# Interface mutations in a nanobody designed against glutaredoxin

The target is a glutaredoxin from Bacillales.

Target sequence: MASEESKRLQSDHIEMILYGRPGCHLCDDVEEHIRRLAEEFPITYKVVDITLDMRLEEKYMFTIPVVEINGLEAFVSVDSVVTEEELRLYLQEKMGKCE

Starting nanobody, numbered sequentially along the chain: EVQLVESGGGVVQPGGSLRLSCAASGFTFSDYSMYWYRQAAGIERELIASITSGGSTLYVKSVKGRFTISRDNSENTMYLQMNSLRAEDTGLYYCAKSVYIYTPGHVKEYSFILYWGQGTLVTVSS

Predicted complex (target, then binder):
Amino acid sequence: MASEESKRLQSDHIEMILYGRPGCHLCDDVEEHIRRLAEEFPITYKVVDITLDMRLEEKYMFTIPVVEINGLEAFVSVDSVVTEEELRLYLQEKMGKCE
Amino acid sequence: EVQLVESGGGVVQPGGSLRLSCAASGFTFSDYSMYWYRQAAGIERELIASITSGGSTLYVKSVKGRFTISRDNSENTMYLQMNSLRAEDTGLYYCAKSVYIYTPGHVKEYSFILYWGQGTLVTVSS
């Protein structure tokens, strides 16, 4: 089966989306976690301000910061917010047992 | 201008070893994560190993235990020691450097982009 060119180019990158809002200090903390991890892992990431889209705000306003990884909502913030180490362990599992 | 020059490729029998080098210039080598990719005929270019500025390494499962990535920041050079080579390791091996491109907007985007060398050919055949 021949893969699409965009799919082959994406297979070597981790795609992350952080959903948050201005003034959300917990969102800023998670963004910094992602920035630091991007030095270790091949991560392309986006930071989305949910207040600019009513659908996103309705969906996420009570659970930000939300971290989506490769299309999956990997972390939502109901009782706690993902730490840098938790995020690192998740990424290591997705890349296999790599150092 | 950024230059990445791979060398050390060649023809080797299965079970053999090769050491690839990547000479880098035109940027502060020690500040960047560096990557080895390979491309076999009919297959998309794939990541095989990486090394951070601090020396932390990452390998895909197919090469872990057989390949060792390393860097010498004083010589602006990255290496790939390849042992126990197999026919499926045949391909063009590329050195790459990360570049992050920031795109502002209502969705802020930090794109992981690679700058590639020209590649060095590794052929494993009996």

All structures and binding outcomes described here come from prediction, and none has been measured.

## CDR2 and the CDR3 strand pairing

The Tyr59His mutation is predicted to make the nanobody bind no differently from the starting design, which serves as the template until a variant surpasses it. Tyr59, in CDR2, has no stable contact with the target, and histidine only grazes target Lys97 and Cys98, apparently too lightly to matter.

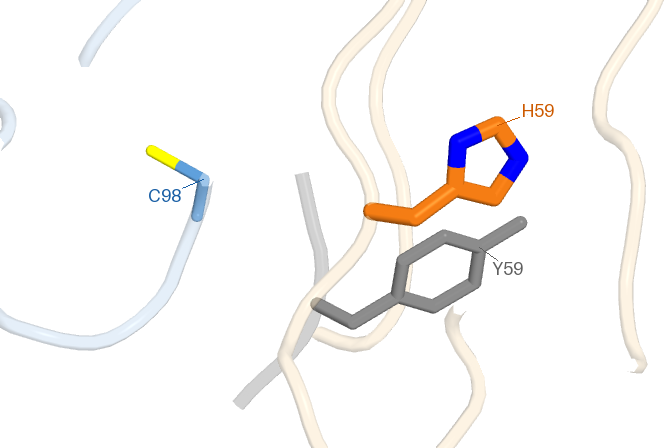
Tyr59His is shown with target Cys98, with the old side chain in gray, the new one in orange and the target in blue. Throughout, dashed lines are the polar contacts of just the one model drawn; the text counts only contacts that most of the models share.

Predicted binding with Glu109Met worsens sharply. In the template, this CDR3 glutamate rests against target Lys46, whereas the variant cannot be placed reliably on the target. Although no salt bridge is modelled, a negative charge beside the lysine may contribute something that methionine cannot.

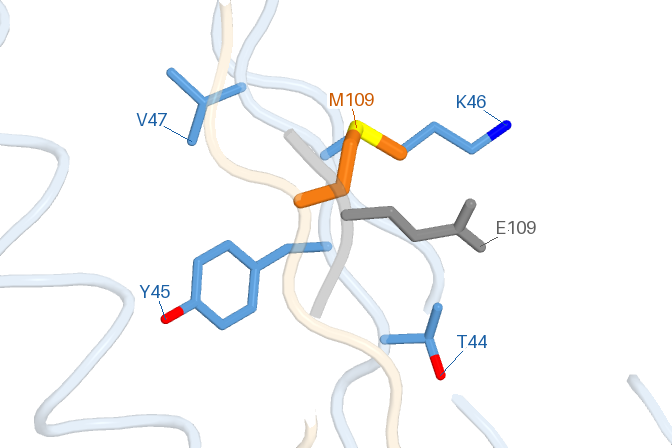
Glu109Met is overlaid on the template pose, with target Thr44 to Val47.

There is reason to expect that Tyr110Asn makes binding much weaker. Tyr110 of CDR3 pairs with target Tyr45 through backbone hydrogen bonding and also lies against that strand residue. The variant has no dependable binding mode. Asparagine offers the same backbone groups, so the pairing probably needs support from the larger side chain.

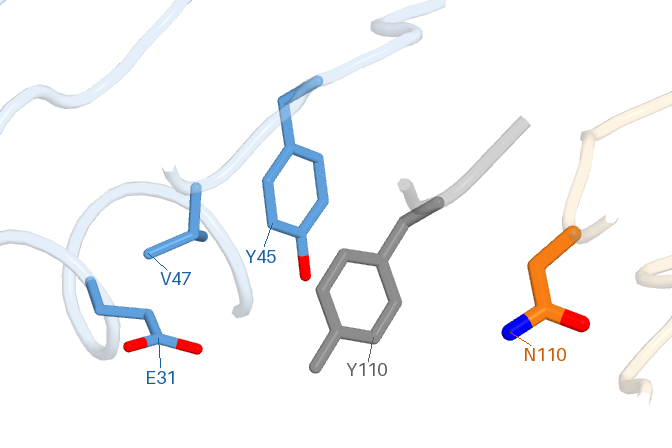
Tyr110Asn is overlaid on the template pose, with target Glu31, Tyr45 and Val47.

In the models, the Tyr59Phe variant seems to bind about as strongly as the template. Neither ring makes a lasting target contact, which suggests that the hydroxyl is dispensable here. The template keeps Tyr59.

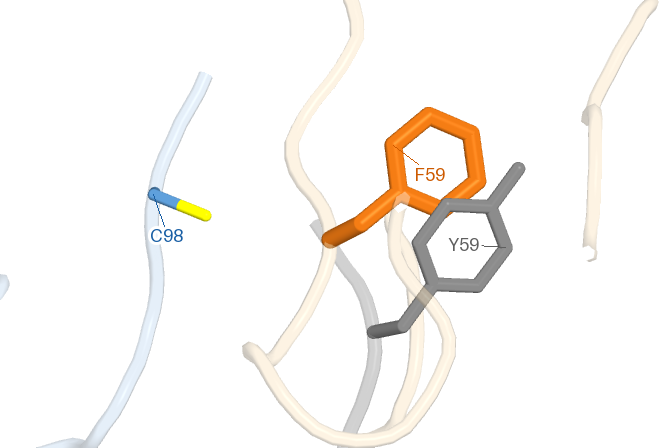
Tyr59Phe is shown with target Cys98.

Computed affinity following Tyr110Glu turns out far lower. The pairing with target Tyr45 gives way to an uncertain placement. Glutamate removes the aromatic surface, as asparagine does, and adds a charge that would be costly to bury against the strand.

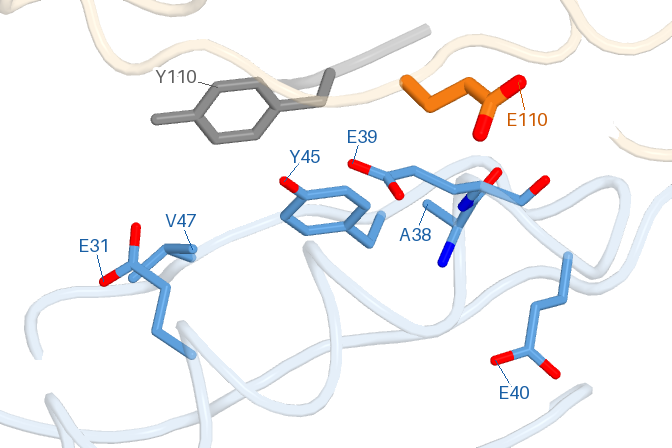
Tyr110Glu is overlaid on the template pose, with target residues including Glu31, Tyr45 and Val47.

## The aromatic side chains of CDR3

Tyr100Ile is predicted to make the nanobody bind much worse. Tyr100 nestles against target Ala38, in a helix, and Ile43, in a strand, hydrogen bonding to the backbone of each. The variant's position is poorly defined, plausibly because isoleucine has neither the reach nor the polar tip to bridge these elements.

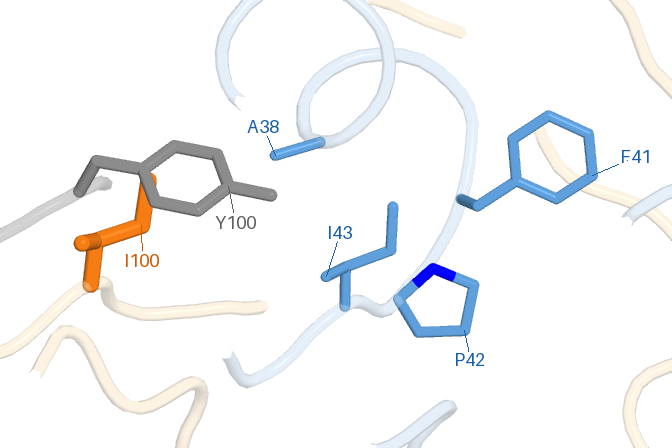
Tyr100Ile is shown with target Ala38, Phe41, Pro42 and Ile43.

Modelled binding with Phe112Tyr worsens greatly. Phe112 covers target Pro42 and Thr44, and its backbone hydrogen bonds to Thr44. With tyrosine, no convincing complex forms. Since only a hydroxyl is added, the site may lack room for a longer side chain or a partner for a buried polar group.

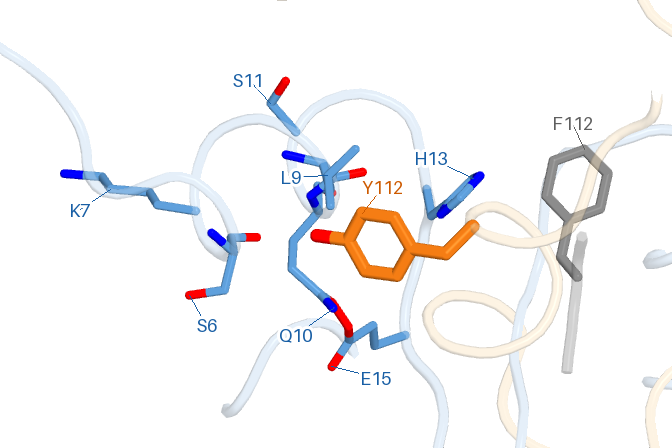
Phe112Tyr is overlaid on the template pose, with target residues including Leu9, Gln10 and His13.

Tyr110Phe can be expected to make binding weaker, though less drastically than asparagine or glutamate at this position. Phenylalanine keeps a ring that could lie against target Tyr45, yet its docking is still uncertain. Together, these substitutions suggest that both the ring and the hydroxyl matter, although the template's contacts do not explain the hydroxyl's role.

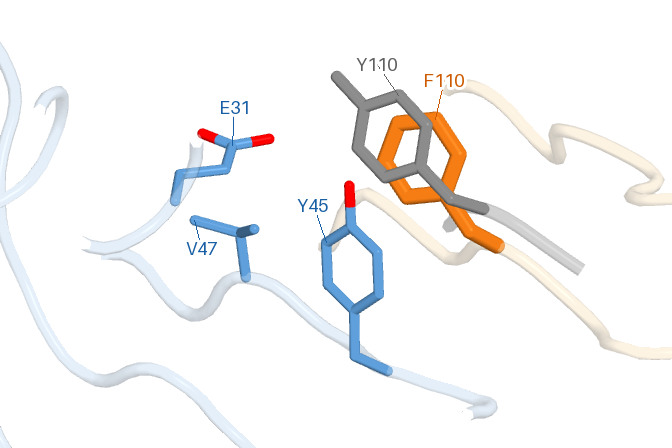
Tyr110Phe is shown with target Glu31, Tyr45 and Val47.

## CDR1 and CDR3 along the helix and strand

The Ser33Tyr variant appears, by prediction, to bind far less strongly than the template. Ser33, in CDR1, hydrogen bonds to the backbone of Glu39 in the target helix. The variant finds no secure orientation, probably because tyrosine carries its hydroxyl too far out and crowds a close approach.

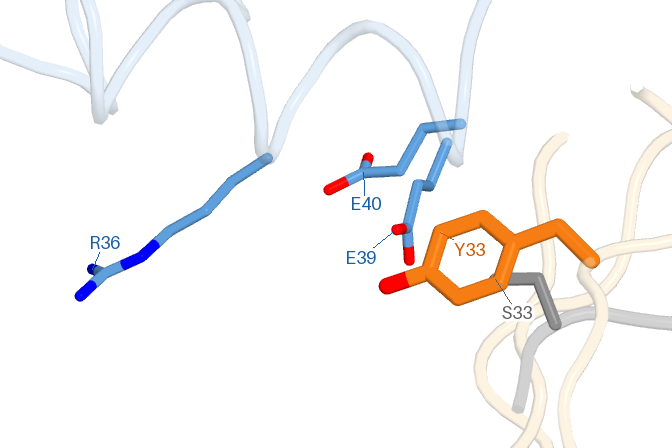
Ser33Tyr is shown with target Arg36, Glu39 and Glu40.

Predicted affinity following Lys108Asp turns out much lower. Lys108 of CDR3 forms a salt bridge with target Glu31 and meets target Val47 through packing and backbone pairing. Aspartate yields no trustworthy complex. The charge reversal would turn attraction to Glu31 into repulsion, and the shorter side chain offers less packing surface.

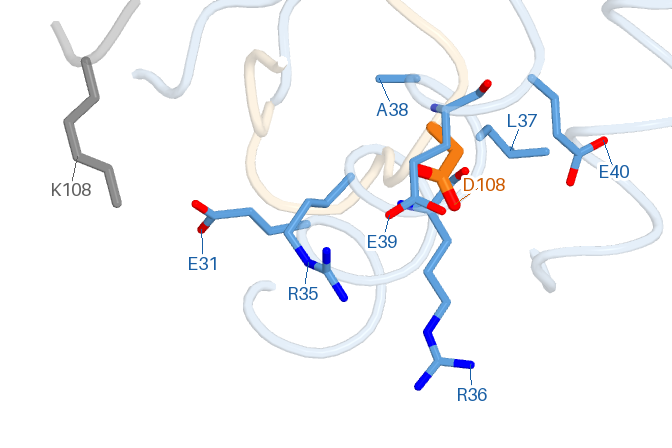
Lys108Asp is overlaid on the template pose, with target Glu31 and Arg35 to Glu40.

Val107Glu is computed to make the nanobody bind far worse. Val107 of CDR3 sits against target Lys46 and Val48, whereas the variant has no well-defined placement. Glutamate might in principle pair with the lysine, but the result suggests that nonpolar contact with the lysine's hydrocarbon stem and the valine matters more.

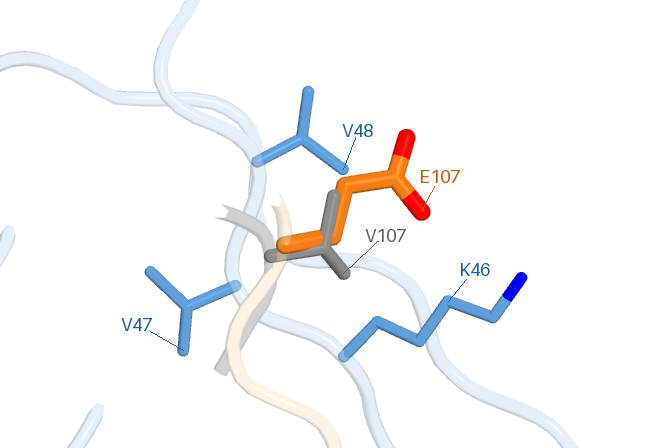
Val107Glu is shown with target Lys46, Val47 and Val48.

Predicted binding with Ser33Thr improves. Threonine preserves the hydrogen bond to the backbone of target Glu39 and gains no new partner, so the contacts alone do not explain the gain. Its extra methyl group may help orient the hydroxyl without imposing the bulk of tyrosine. This variant becomes the template, and Thr33 is carried forward.

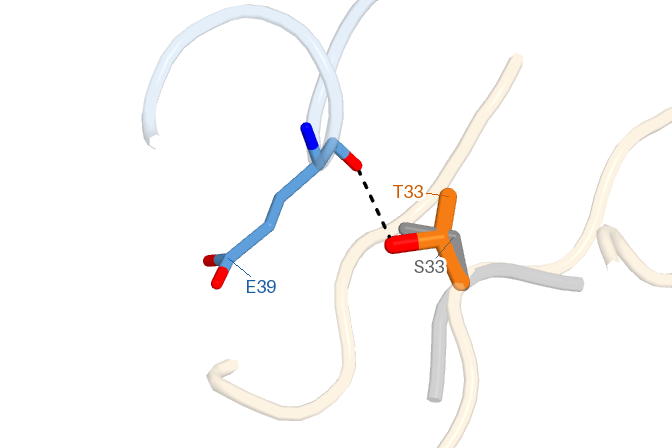
Ser33Thr is shown with target Glu39.

## CDR3 against the strand and adjoining loops

There is reason to expect that Phe112Gly makes binding far weaker. In the current template, Phe112 contacts target Pro42, Ile43 and Thr44, but the variant cannot be docked with confidence. Glycine removes the packing surface and may loosen the backbone that hydrogen bonds to Thr44.

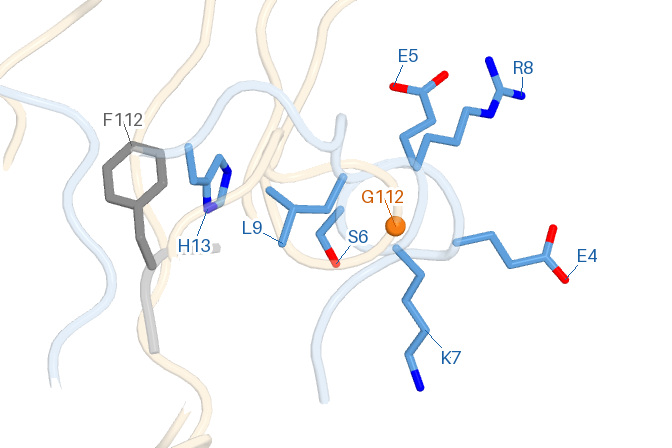
Phe112Gly is overlaid on the template pose, with target Glu4 to Leu9 and His13.

It seems from the models that the Glu109Gln variant binds much less strongly than the template. Glu109 lies against target Lys46, and glutamine, despite its similar shape, leaves the complex unresolved. The shared outcome of glutamine and methionine points to the negative charge as the likely requirement.

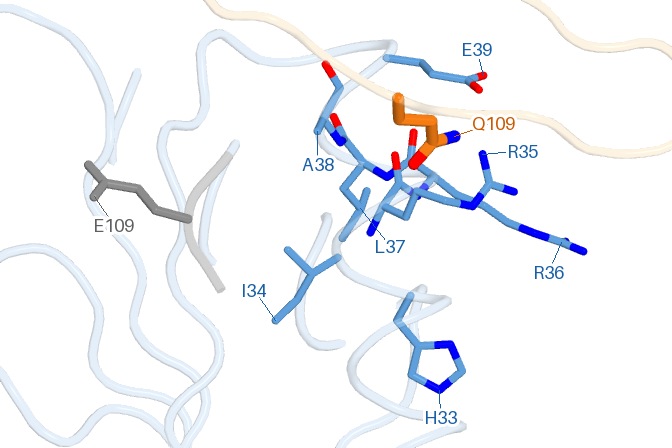
Glu109Gln is overlaid on the template pose, with target His33 to Glu39.

Computed affinity following Phe112Leu turns out higher. Leucine retains the packing against target Pro42, Ile43 and Thr44, keeps the backbone hydrogen bond to Thr44, and also reaches target His13. Elsewhere in the nanobody, Tyr35 now touches target Pro42, Tyr37 hydrogen bonds to the backbone of target Asp12, and the Tyr110 backbone hydrogen bonds to target Thr44. A smaller hydrophobic side chain may let the surfaces settle closer together. The variant, carrying Thr33 and Leu112, becomes the template.

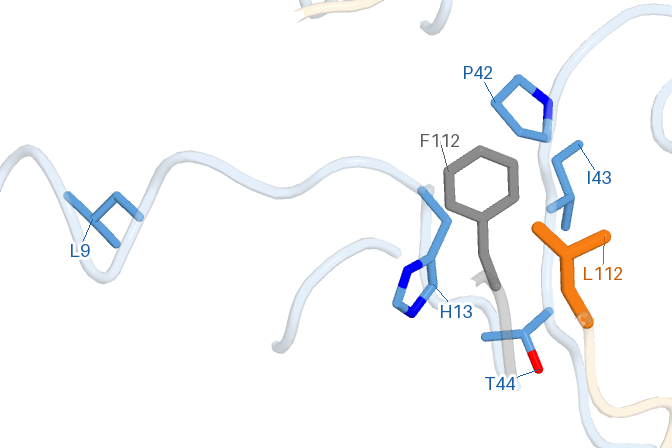
Phe112Leu is shown with target Leu9, His13, Pro42, Ile43 and Thr44.

Leu112Pro is predicted to make the nanobody bind much worse. Leucine spans target His13 and Pro42 to Thr44, whereas proline gives no reliable arrangement. Proline has less reach, lacks an amide hydrogen and constrains the backbone, so it probably compromises both the packing and the hydrogen bond to Thr44.

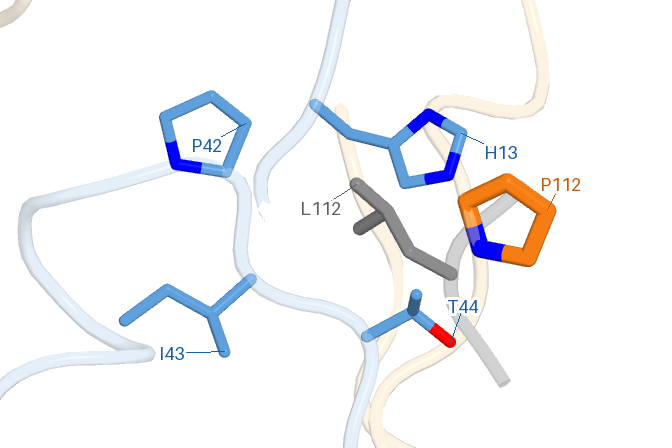
Leu112Pro is overlaid on the template pose, with target His13, Pro42, Ile43 and Thr44.

## CDR2 at the loop between helix and strand

Modelled binding with Leu58Lys worsens severely. Leu58 of CDR2 leans on target Phe41, and the lysine variant has no credible placement. The likely cost is a charged group introduced into a hydrophobic contact.

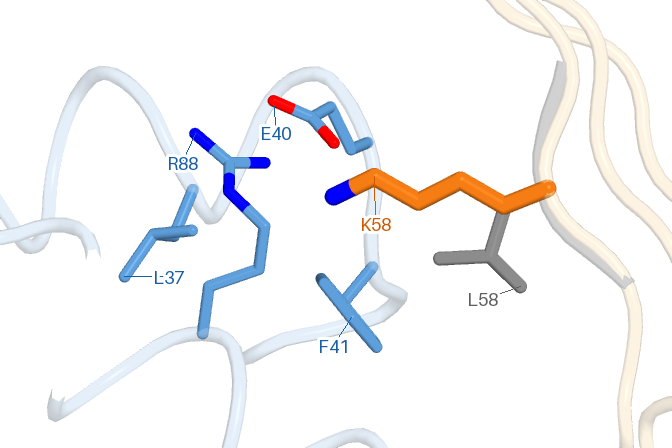
Leu58Lys is overlaid on the template pose, with target Leu37, Glu40, Phe41 and Arg88.

## The interface as a whole

The best design combines Ser33Thr and Phe112Leu. It is predicted to bind far better than the starting nanobody, although its interface is modelled with only moderate confidence.

Final sequence: EVQLVESGGGVVQPGGSLRLSCAASGFTFSDYTMYWYRQAAGIERELIASITSGGSTLYVKSVKGRFTISRDNSENTMYLQMNSLRAEDTGLYYCAKSVYIYTPGHVKEYSLILYWGQGTLVTVSS

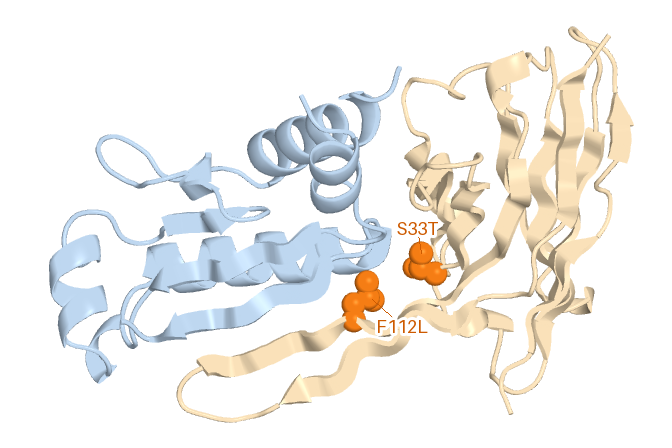
The final complex is shown with the target in pale blue, the nanobody in pale orange and the mutated side chains as orange spheres.

The predictions favor a binder whose CDR3 pairs with the target strand at Tyr45 and Val47 and supports that pairing with suitable side chains. On the nanobody, these are a nonpolar Val107, a positive Lys108 facing target Glu31, a negative Glu109 beside target Lys46, and Tyr110 with its hydroxyl intact. Nanobody Tyr100 bridges the target's helix and strand, while Leu58 supplies a hydrophobic partner for target Phe41.

Size appears important at binder positions 33 and 112. The first favors a small hydroxyl-bearing residue, with threonine ahead of serine. The second favors a medium-sized hydrophobic residue, with leucine ahead of phenylalanine and tyrosine, glycine and proline well behind. Binder position 59 accepts histidine or phenylalanine without benefit. The predictions argue against placing charges in the nonpolar contacts, reversing the charge at 108, neutralizing it at 109, replacing the tyrosines at 100 and 110, or putting a bulky ring at 33.